# A nanobody against a bacterial HicB-like antitoxin

The target is a bacterial HicB-like antitoxin domain-containing protein, possibly a single domain of it.

Target sequence: MKLFNYTVILEPETDPEFKGYYNASVPALPGCFSYGASRQEALENIKEAILCYLEDLIKHGEAIPPDIIPDVEKVEVALK

Starting nanobody, numbered sequentially: EVQLVESGGGLVQAGGSLRLSCVASGIYVKFSRLAWYRQPPGNERDWVATIVNEKTVYADSVKGRFTVSRDNAKNTLYLQMNSLEPEDTATYYCWDRGNNIWGQGTLVTVSS

The predicted pose of the binder on its target:
């Protein structure tokens, strides 16, 4: 058994039709997303999505990417 | 590379039925938030339906007539369209929210 750790970004859904839903994304794995009807469900689903993503990389002989921890900043802009 | 390819469009008479397909690559439809949109001739693109996990949501104009489903083994999203009306004439697109990728569209023409 080999353990991998990936940073997951959770965002609540803003669409009123999906109130209470969360989306999850993985900065180190572009295109790896999941969704859930709760924060916990989105976390459970992203684990399965990560496994599928990594298995596909291995199947195609691609390197497993290391984790990426994003740095987050707030910026101000003026719109004319 | 994420790619979505729609098919199944064509000419159909009012009251008829048609099933559209959206075959995905580079994503897994099982984990994706996918939507159908349509663009009537000379008009803006309108939302039709969205699927996330087991939840589907429809625009009021298509409720009861259109059904979204998916086949995870074929990595394909479907739109079953029943009781078609001339106002349903449009190019139909599938959309992947996560990557903001659109298919090229499939034309549906409903004749009276």
């Amino acid at each position: 058994m080999k353990l991998f750790n990936y940073t997951v970004i959770l965002e609540p859904e803003t669409d009123p039709e999906f109130k209470g839903y969360y989306n999850a994304s993985v900065p180190a794995l572009p295109g790896c997303f999941s969704y859930g009807a709760s924060r916990q469900e989105a976390l459970e689903n992203i684990k399965e999505a990560i496994l599928c993503y990594l298995e596909d990389l291995i199947k195609h002989g691609e390197a497993i990417p290391p984790d990426i921890i994003p740095d987050v900043e707030k910026v101000e802009v003026a719109l004319k | 590379e994420v790619q979505l390819v729609e098919s199944g469009g064509g000419l159909v008479q009012a009251g008829g039925s048609l099933r559209l397909s959206c075959v995905a690559s580079g994503i897994y439809v099982k984990f994706s938030r996918l939507a159908w949109y349509r663009q009537p001739p000379g008009n803006e693109r309108d939302w039709v339906a969205t699927i996330v996990n087991e939840k589907t949501v429809y625009a009021d104009s298509v409720k009861g007539r259109f059904t979204v489903s998916r086949d995870n083994a074929k990595n394909t999203l479907y739109l079953q369209m029943n009781s078609l009306e001339p106002e349903d004439t449009a190019t139909y697109y599938c959309w992947d929210r996560g990557n903001n990728i659109w298919g090229q569209g499939t034309l549906v023409t409903v004749s009276s």

All structures and binding effects here were computed from predictions of the complex, and none was measured.

## CDR1 and CDR3 beside the target's acidic residues

The first candidate carried Tyr28His, Lys30Arg and Asn100Asp. In the binder's CDR1, Tyr28 had rested against target Cys52 and Lys30 had formed a salt bridge with target Glu48, while Asn100 in CDR3 had no lasting contact. Predicted affinity increased, and this became the parent sequence. Arg30 kept the bridge, Asp100 stayed unengaged, and His28 retained Cys52 while adding a hydrogen bond to target Asp56. That bond may have helped, but no mutation was tested alone.

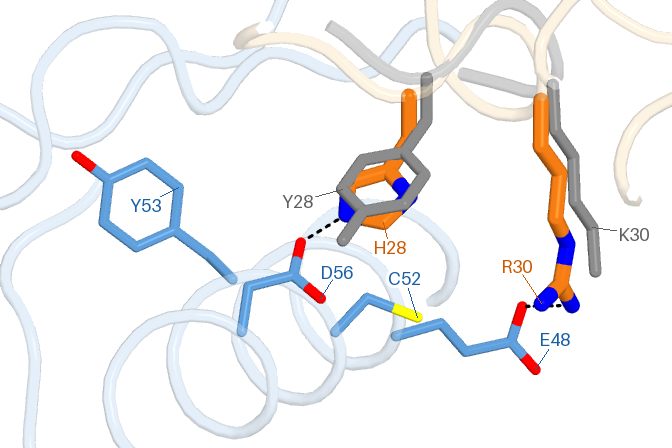
Tyr28His and Lys30Arg near target Glu48, Cys52 and Asp56, with old side chains gray, new ones orange and target residues blue. The close-ups each come from a single predicted structure, whose polar contacts are dashed; some don't hold up in repeat predictions, and the text doesn't count them.

Next came Arg33Glu, Arg97Ile and Asn99Gln. Binder Arg33 had paired with target Glu13 and Asp15 and touched Phe18 and Tyr35; Arg97 had also paired with Glu13, and Asn99 had met target Phe33. The candidate scored far below the parent sequence and could not be placed reliably. Removing positive charges and adding a negative one beside an acidic patch plausibly contributed.

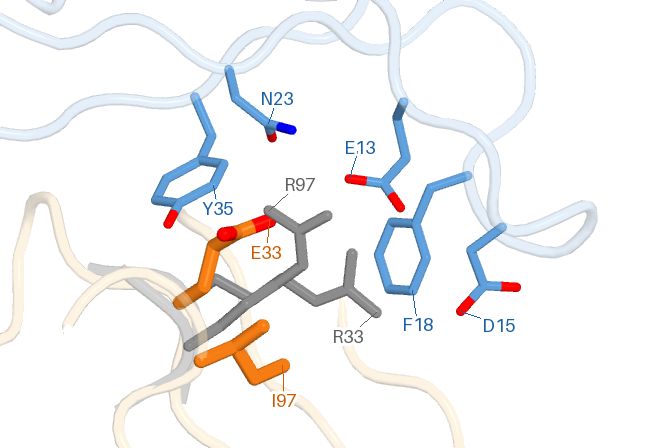
Arg33Glu and Arg97Ile, overlaid on the earlier pose, near target Glu13, Asp15 and Tyr35.

His28Asn, Val57His and Gly98Leu altered residues that had, respectively, contacted target Cys52 and Asp56, leaned on Glu17 and Phe18, and made a backbone hydrogen bond to Tyr35. Predicted affinity decreased sharply. With no dependable pose, the cause could not be located.

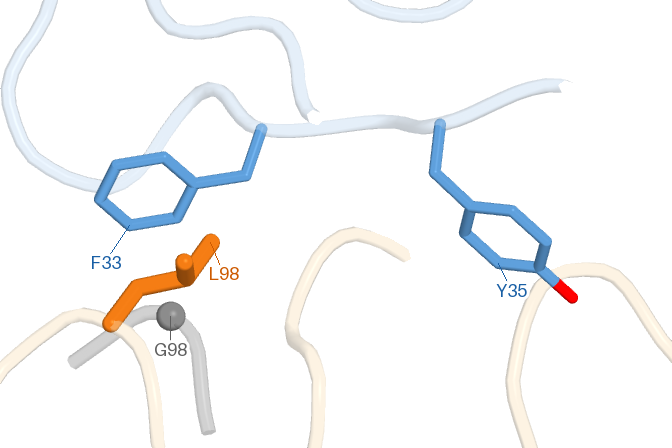
Gly98Leu beside target Phe33 and Tyr35.

## CDR2, CDR3 and the surface around target Tyr35

Val57Ser changed only the CDR2 valine lying against target Glu17 and Phe18. It underperformed badly in silico, leaving the binding mode uncertain. Small, polar serine probably could not replace valine's compact nonpolar contact with the Phe18 ring.

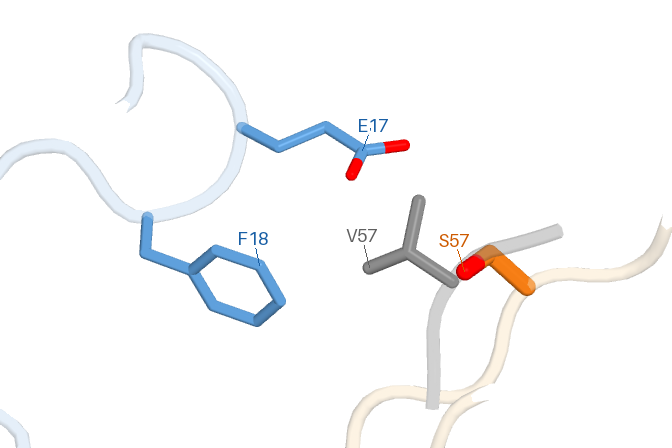
Val57Ser beside target Glu17 and Phe18.

Asn53Ile replaced a CDR2 residue that had hydrogen-bonded to target Glu41 and the backbone of Tyr35. The candidate outperformed the parent sequence in silico and succeeded it. Ile53 nestled against target Tyr21, Tyr35, Gly36 and Glu41, although binder Lys55 lost touch with Tyr21. Exposed hydrogen bonds compete with water, so burying nonpolar surface may have been worth more here.

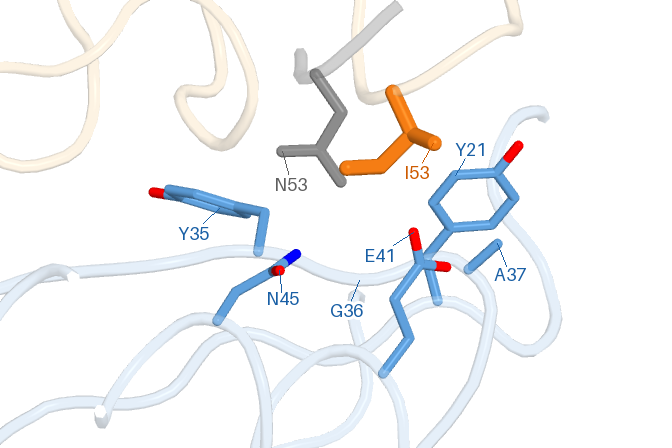
Asn53Ile among target Tyr21, Tyr35, Gly36 and Glu41.

Gly98Leu was then tried alone, at a glycine that now only grazed target Phe33 and Tyr35. It scored below the parent sequence. Leu98 reached target Asn23, Phe33 and Tyr35, and binder Arg33 and Lys55 gained contacts too, so lost packing was not the explanation. The loop may need glycine's backbone freedom.

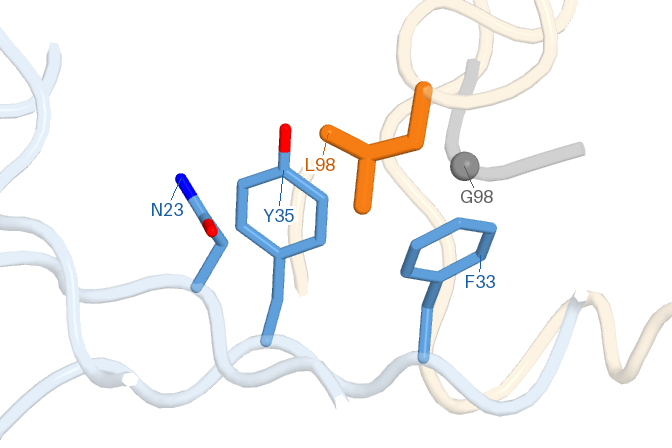
Gly98Leu near target Asn23, Phe33 and Tyr35.

Val52Gln and Asn99Leu came together. Binder Val52 had sat among target Phe18, Tyr21 and Tyr35, and Asn99 against Gly31 and Phe33. Predicted affinity decreased steeply, and no trustworthy complex emerged. A polar amide might fit poorly among those rings, though Leu99 could also have been responsible.

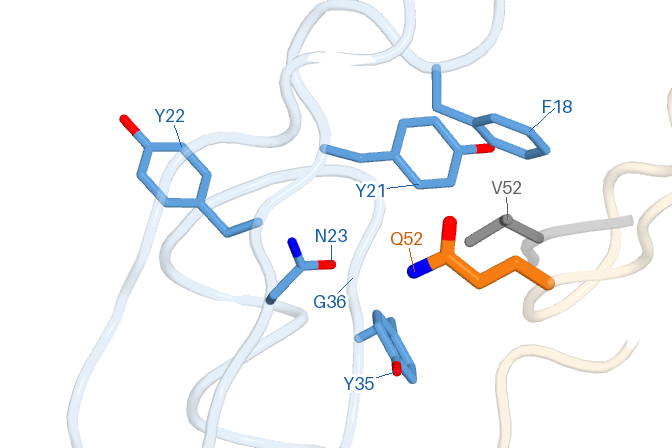
Val52Gln among target Phe18, Tyr21 and Tyr35.

Gly98Asp returned to the glycine skimming target Phe33 and Tyr35. This candidate underperformed in silico. Asp98 touched both rings and hydrogen-bonded to Tyr35, while binder Arg97 gained a salt bridge to target Glu13. Since nonpolar and charged replacements both added contacts yet lost ground, glycine's small size or flexibility probably mattered.

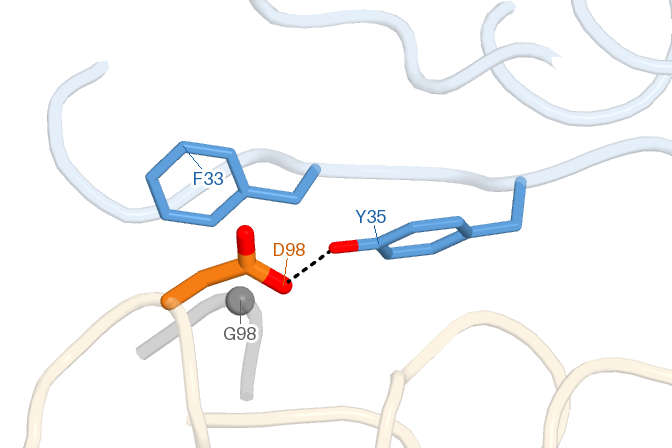
Gly98Asp beside target Phe33 and Tyr35.

Val52Phe put an aromatic ring where valine had met target Phe18, Tyr21 and Tyr35. It scored far below the parent sequence, without a credible pose. The space was probably too tight for a large, rigid side chain, however hydrophobic.

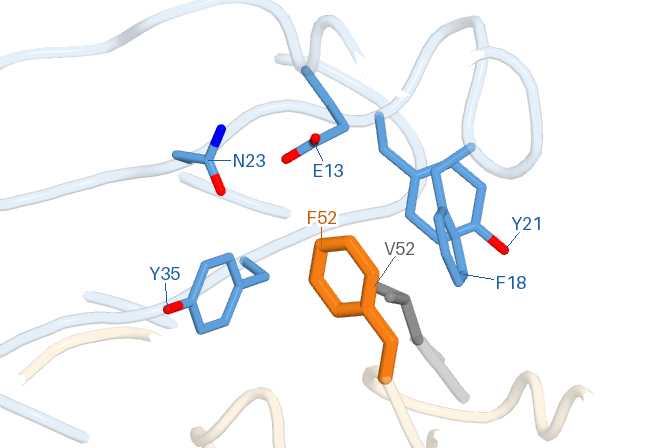
Val52Phe among target Phe18, Tyr21 and Tyr35.

## CDR1 and CDR2 across the aromatic patch

The next candidate combined His28Ser, Arg33Leu and Ile53Gly. The old residues had touched, in turn, target Cys52; Glu13, Asp15 and Tyr35; and Tyr21, Tyr35, Gly36 and Glu41. Predicted affinity decreased greatly, and the binder's position became unclear. Shrinking all three side chains likely removed too much contact surface.

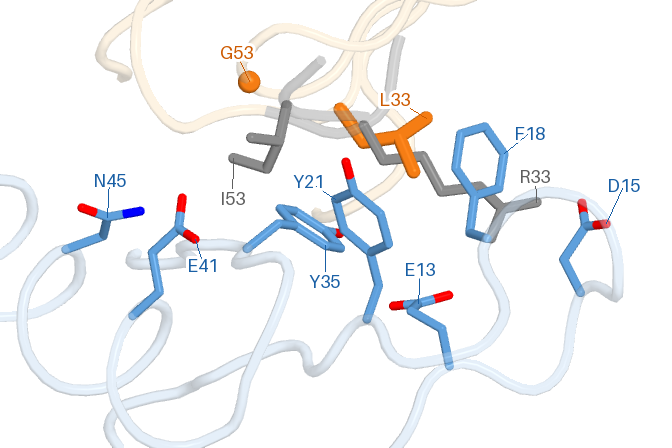
Ile53Gly and Arg33Leu near target Glu13, Asp15, Tyr21 and Tyr35.

Thr50Glu, Val52Ala and Ile53Phe all fell in CDR2. Thr50 had touched target Phe18, Val52 the Phe18, Tyr21 and Tyr35 rings, and Ile53 the latter two plus Gly36 and Glu41. The combination underperformed heavily in silico. Glu50 lay near the like charge of target Asp15, Ala52 kept only Phe18, and Phe53 met Glu41 and Asn45 rather than the tyrosines. Binder Phe31 also lost its backbone hydrogen bond to target Tyr35. Repulsion and poorer coverage of the rings may both have hurt.

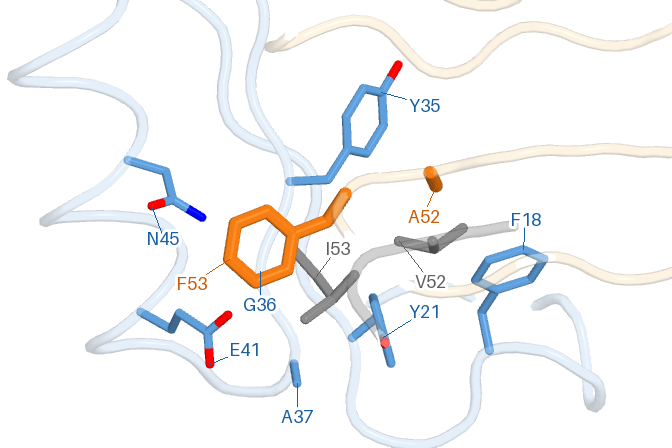
Ile53Phe and Val52Ala near target Phe18, Tyr21, Tyr35, Glu41 and Asn45.

Arg33Trp, Val52Leu and Asn99Thr followed. Arg33 had bridged to target Glu13 and Asp15 and touched Tyr35, Val52 had occupied the aromatic cluster, and Asn99 had met target Gly31 and Phe33. The candidate scored about level with the parent sequence, which was retained. Trp33 lay against Glu13, Asp15, Phe18 and Tyr35, Leu52 kept valine's partners, and Thr99 only brushed asparagine's. Gains and losses could have cancelled.

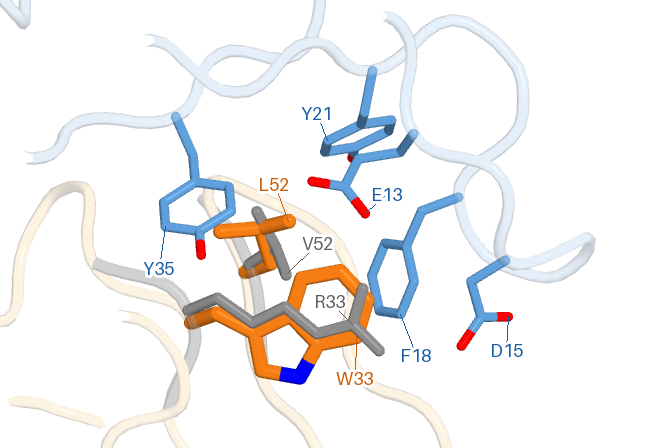
Arg33Trp and Val52Leu near target Glu13, Asp15, Phe18, Tyr21 and Tyr35.

Phe31Tyr was paired with Lys55Met. Binder Phe31 had contacted target Ser34, Asn45 and Glu48 and bonded backbone to backbone with Tyr35; Lys55 had touched target Phe18 and hydrogen-bonded to the Glu17 backbone. Predicted affinity decreased drastically, with no settled pose. The added hydroxyl might have crowded the interface, or lysine's amine might have been missed.

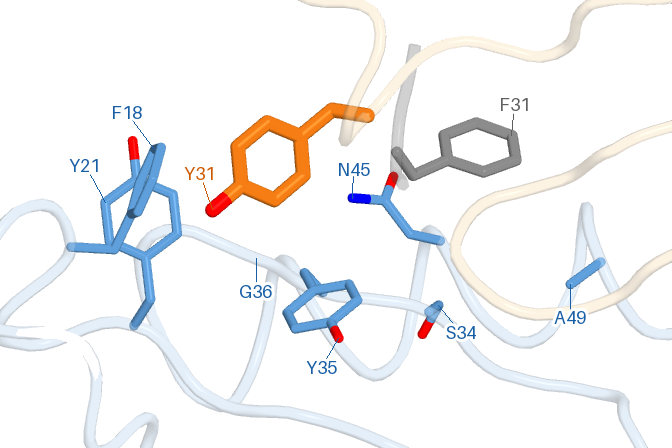
Phe31Tyr near target Ser34, Tyr35 and Asn45.

His28Phe and Lys55Tyr introduced new rings where histidine had touched target Cys52 and lysine had held Glu17 and Phe18. This candidate scored well below the parent sequence and could not be positioned with confidence. Loss of lysine was a shared suspect with the previous candidate, though never isolated.

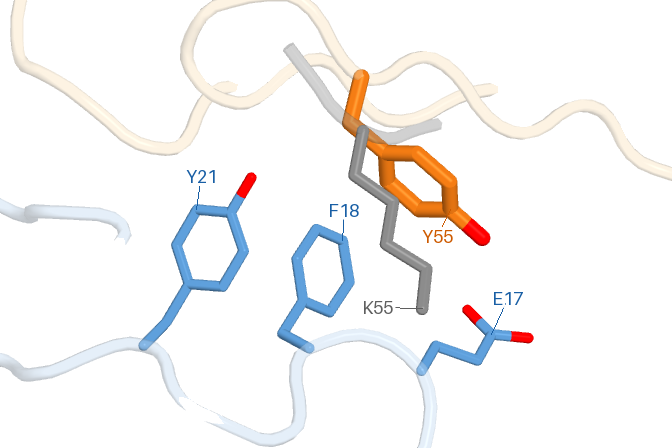
Lys55Tyr near target Glu17, Phe18 and Tyr21.

Arg33Trp alone exchanged the arginine that had paired with target Glu13 and Asp15 and touched Tyr35. Predicted affinity increased, making this the parent sequence. Trp33 spread across Glu13, Phe18 and Tyr35, and binder Arg97 took up a salt bridge with Glu13. Binder Lys55 regained target Tyr21, although Ile53 lost some contacts and Phe31 its bond to Tyr35. The broad indole probably suited the aromatic patch while Arg97 supplied the charge. In hindsight, Val52Leu, Asn99Thr or both had apparently masked this benefit.

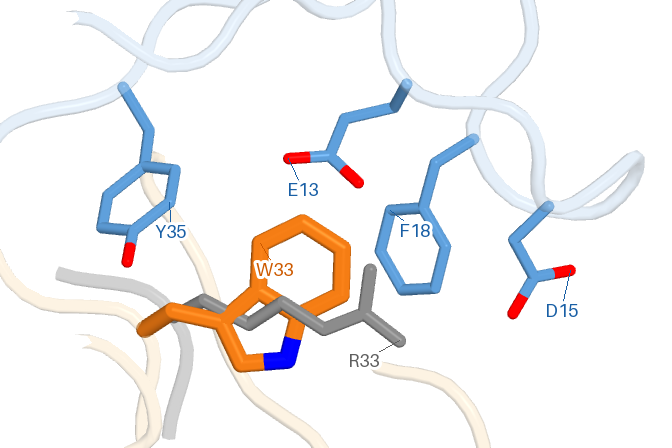
Arg33Trp near target Glu13, Asp15, Phe18 and Tyr35.

His28Met, Trp33Tyr and Val57Tyr replaced residues touching, respectively, target Cys52; Glu13, Phe18 and Tyr35; and Glu17 and Phe18. The candidate underperformed severely in silico. Met28 added target Ala49 and Tyr33 gained a hydrogen bond to Asp15, but Tyr57 lost Phe18. That loss would fit the Val57Ser result, although the contacts alone did not account for so large a drop.

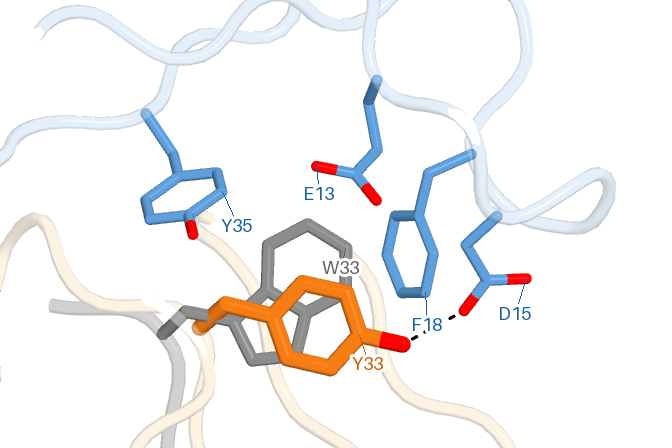
Trp33Tyr near target Glu13, Asp15, Phe18 and Tyr35.

## CDR1 and the target helix

Phe31Tyr returned with Val52Met and Asn99Tyr. Phe31 had touched target Asn45 and Glu48 and made a backbone hydrogen bond to Ser34, Val52 had met the aromatic cluster, and Asn99 target Phe33. Predicted affinity decreased substantially, and no reliable arrangement was found. All three side chains grew, so crowding was possible, but none could be singled out.

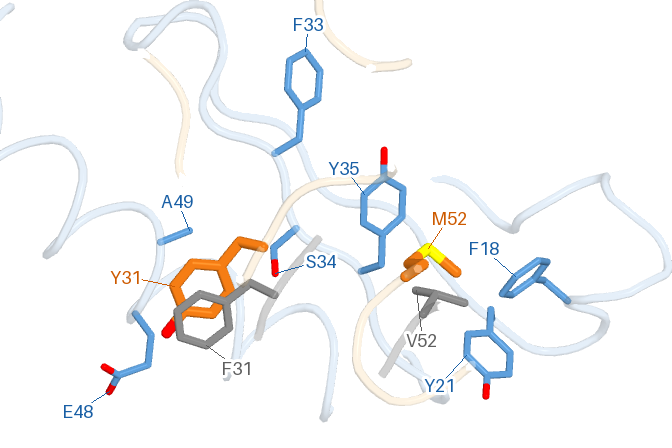
Phe31Tyr and Val52Met near target Phe18, Tyr21, Ser34, Tyr35 and Glu48.

His28Trp and Phe31Leu changed the residue against target Cys52 and the one against Ser34, Asn45 and Glu48. The pair scored above the parent sequence and was kept. Trp28 stayed on Cys52, while Leu31 preserved phenylalanine's contacts and added target Ala49. Leucine may have fitted the helix more snugly, or tryptophan covered it better; their contributions were not separated.

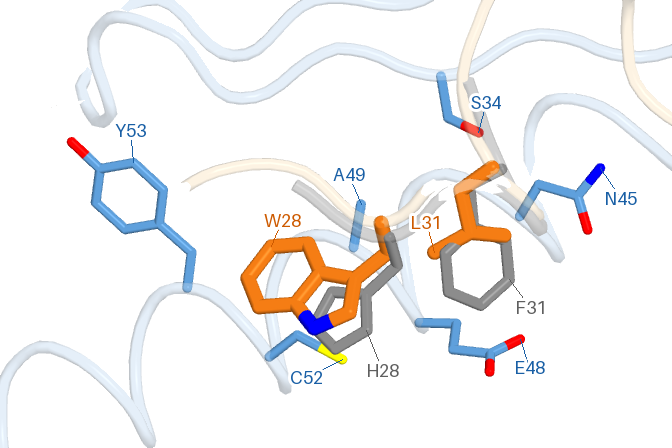
Phe31Leu and His28Trp near target Ser34, Asn45, Glu48, Ala49 and Cys52.

## What the target asks of a binder

That candidate was the best overall and scored far above the starting nanobody, with a confidently predicted interface. It carried Tyr28Trp, Lys30Arg, Phe31Leu, Arg33Trp, Asn53Ile and Asn100Asp.

Final sequence: EVQLVESGGGLVQAGGSLRLSCVASGIWVRLSWLAWYRQPPGNERDWVATIVIEKTVYADSVKGRFTVSRDNAKNTLYLQMNSLEPEDTATYYCWDRGNDIWGQGTLVTVSS

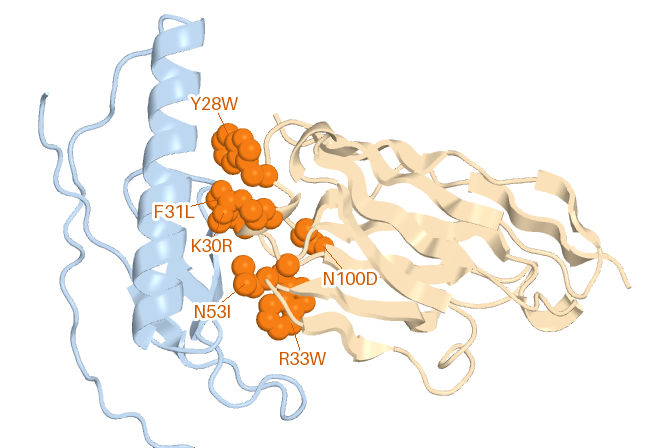
The final complex, with the target pale blue, the binder pale orange and side chains that differ from the start as orange spheres.

The predictions favored close nonpolar coverage of target Phe18, Tyr21 and Tyr35: a broad tryptophan at binder position 33 and compact, branched side chains at 52, 53 and 57. Along the target helix they favored Trp28 and Leu31 together. Binder Arg30 and Arg97 answered target Glu48 and Glu13, while Lys55 held the Glu17 backbone.

The computed results argued most directly against phenylalanine at binder position 52, serine at 57 and replacing Gly98. On weaker evidence from combined mutations, they also discouraged tyrosine at 31, losing Lys55, and placing acidic side chains near target Glu13 and Asp15.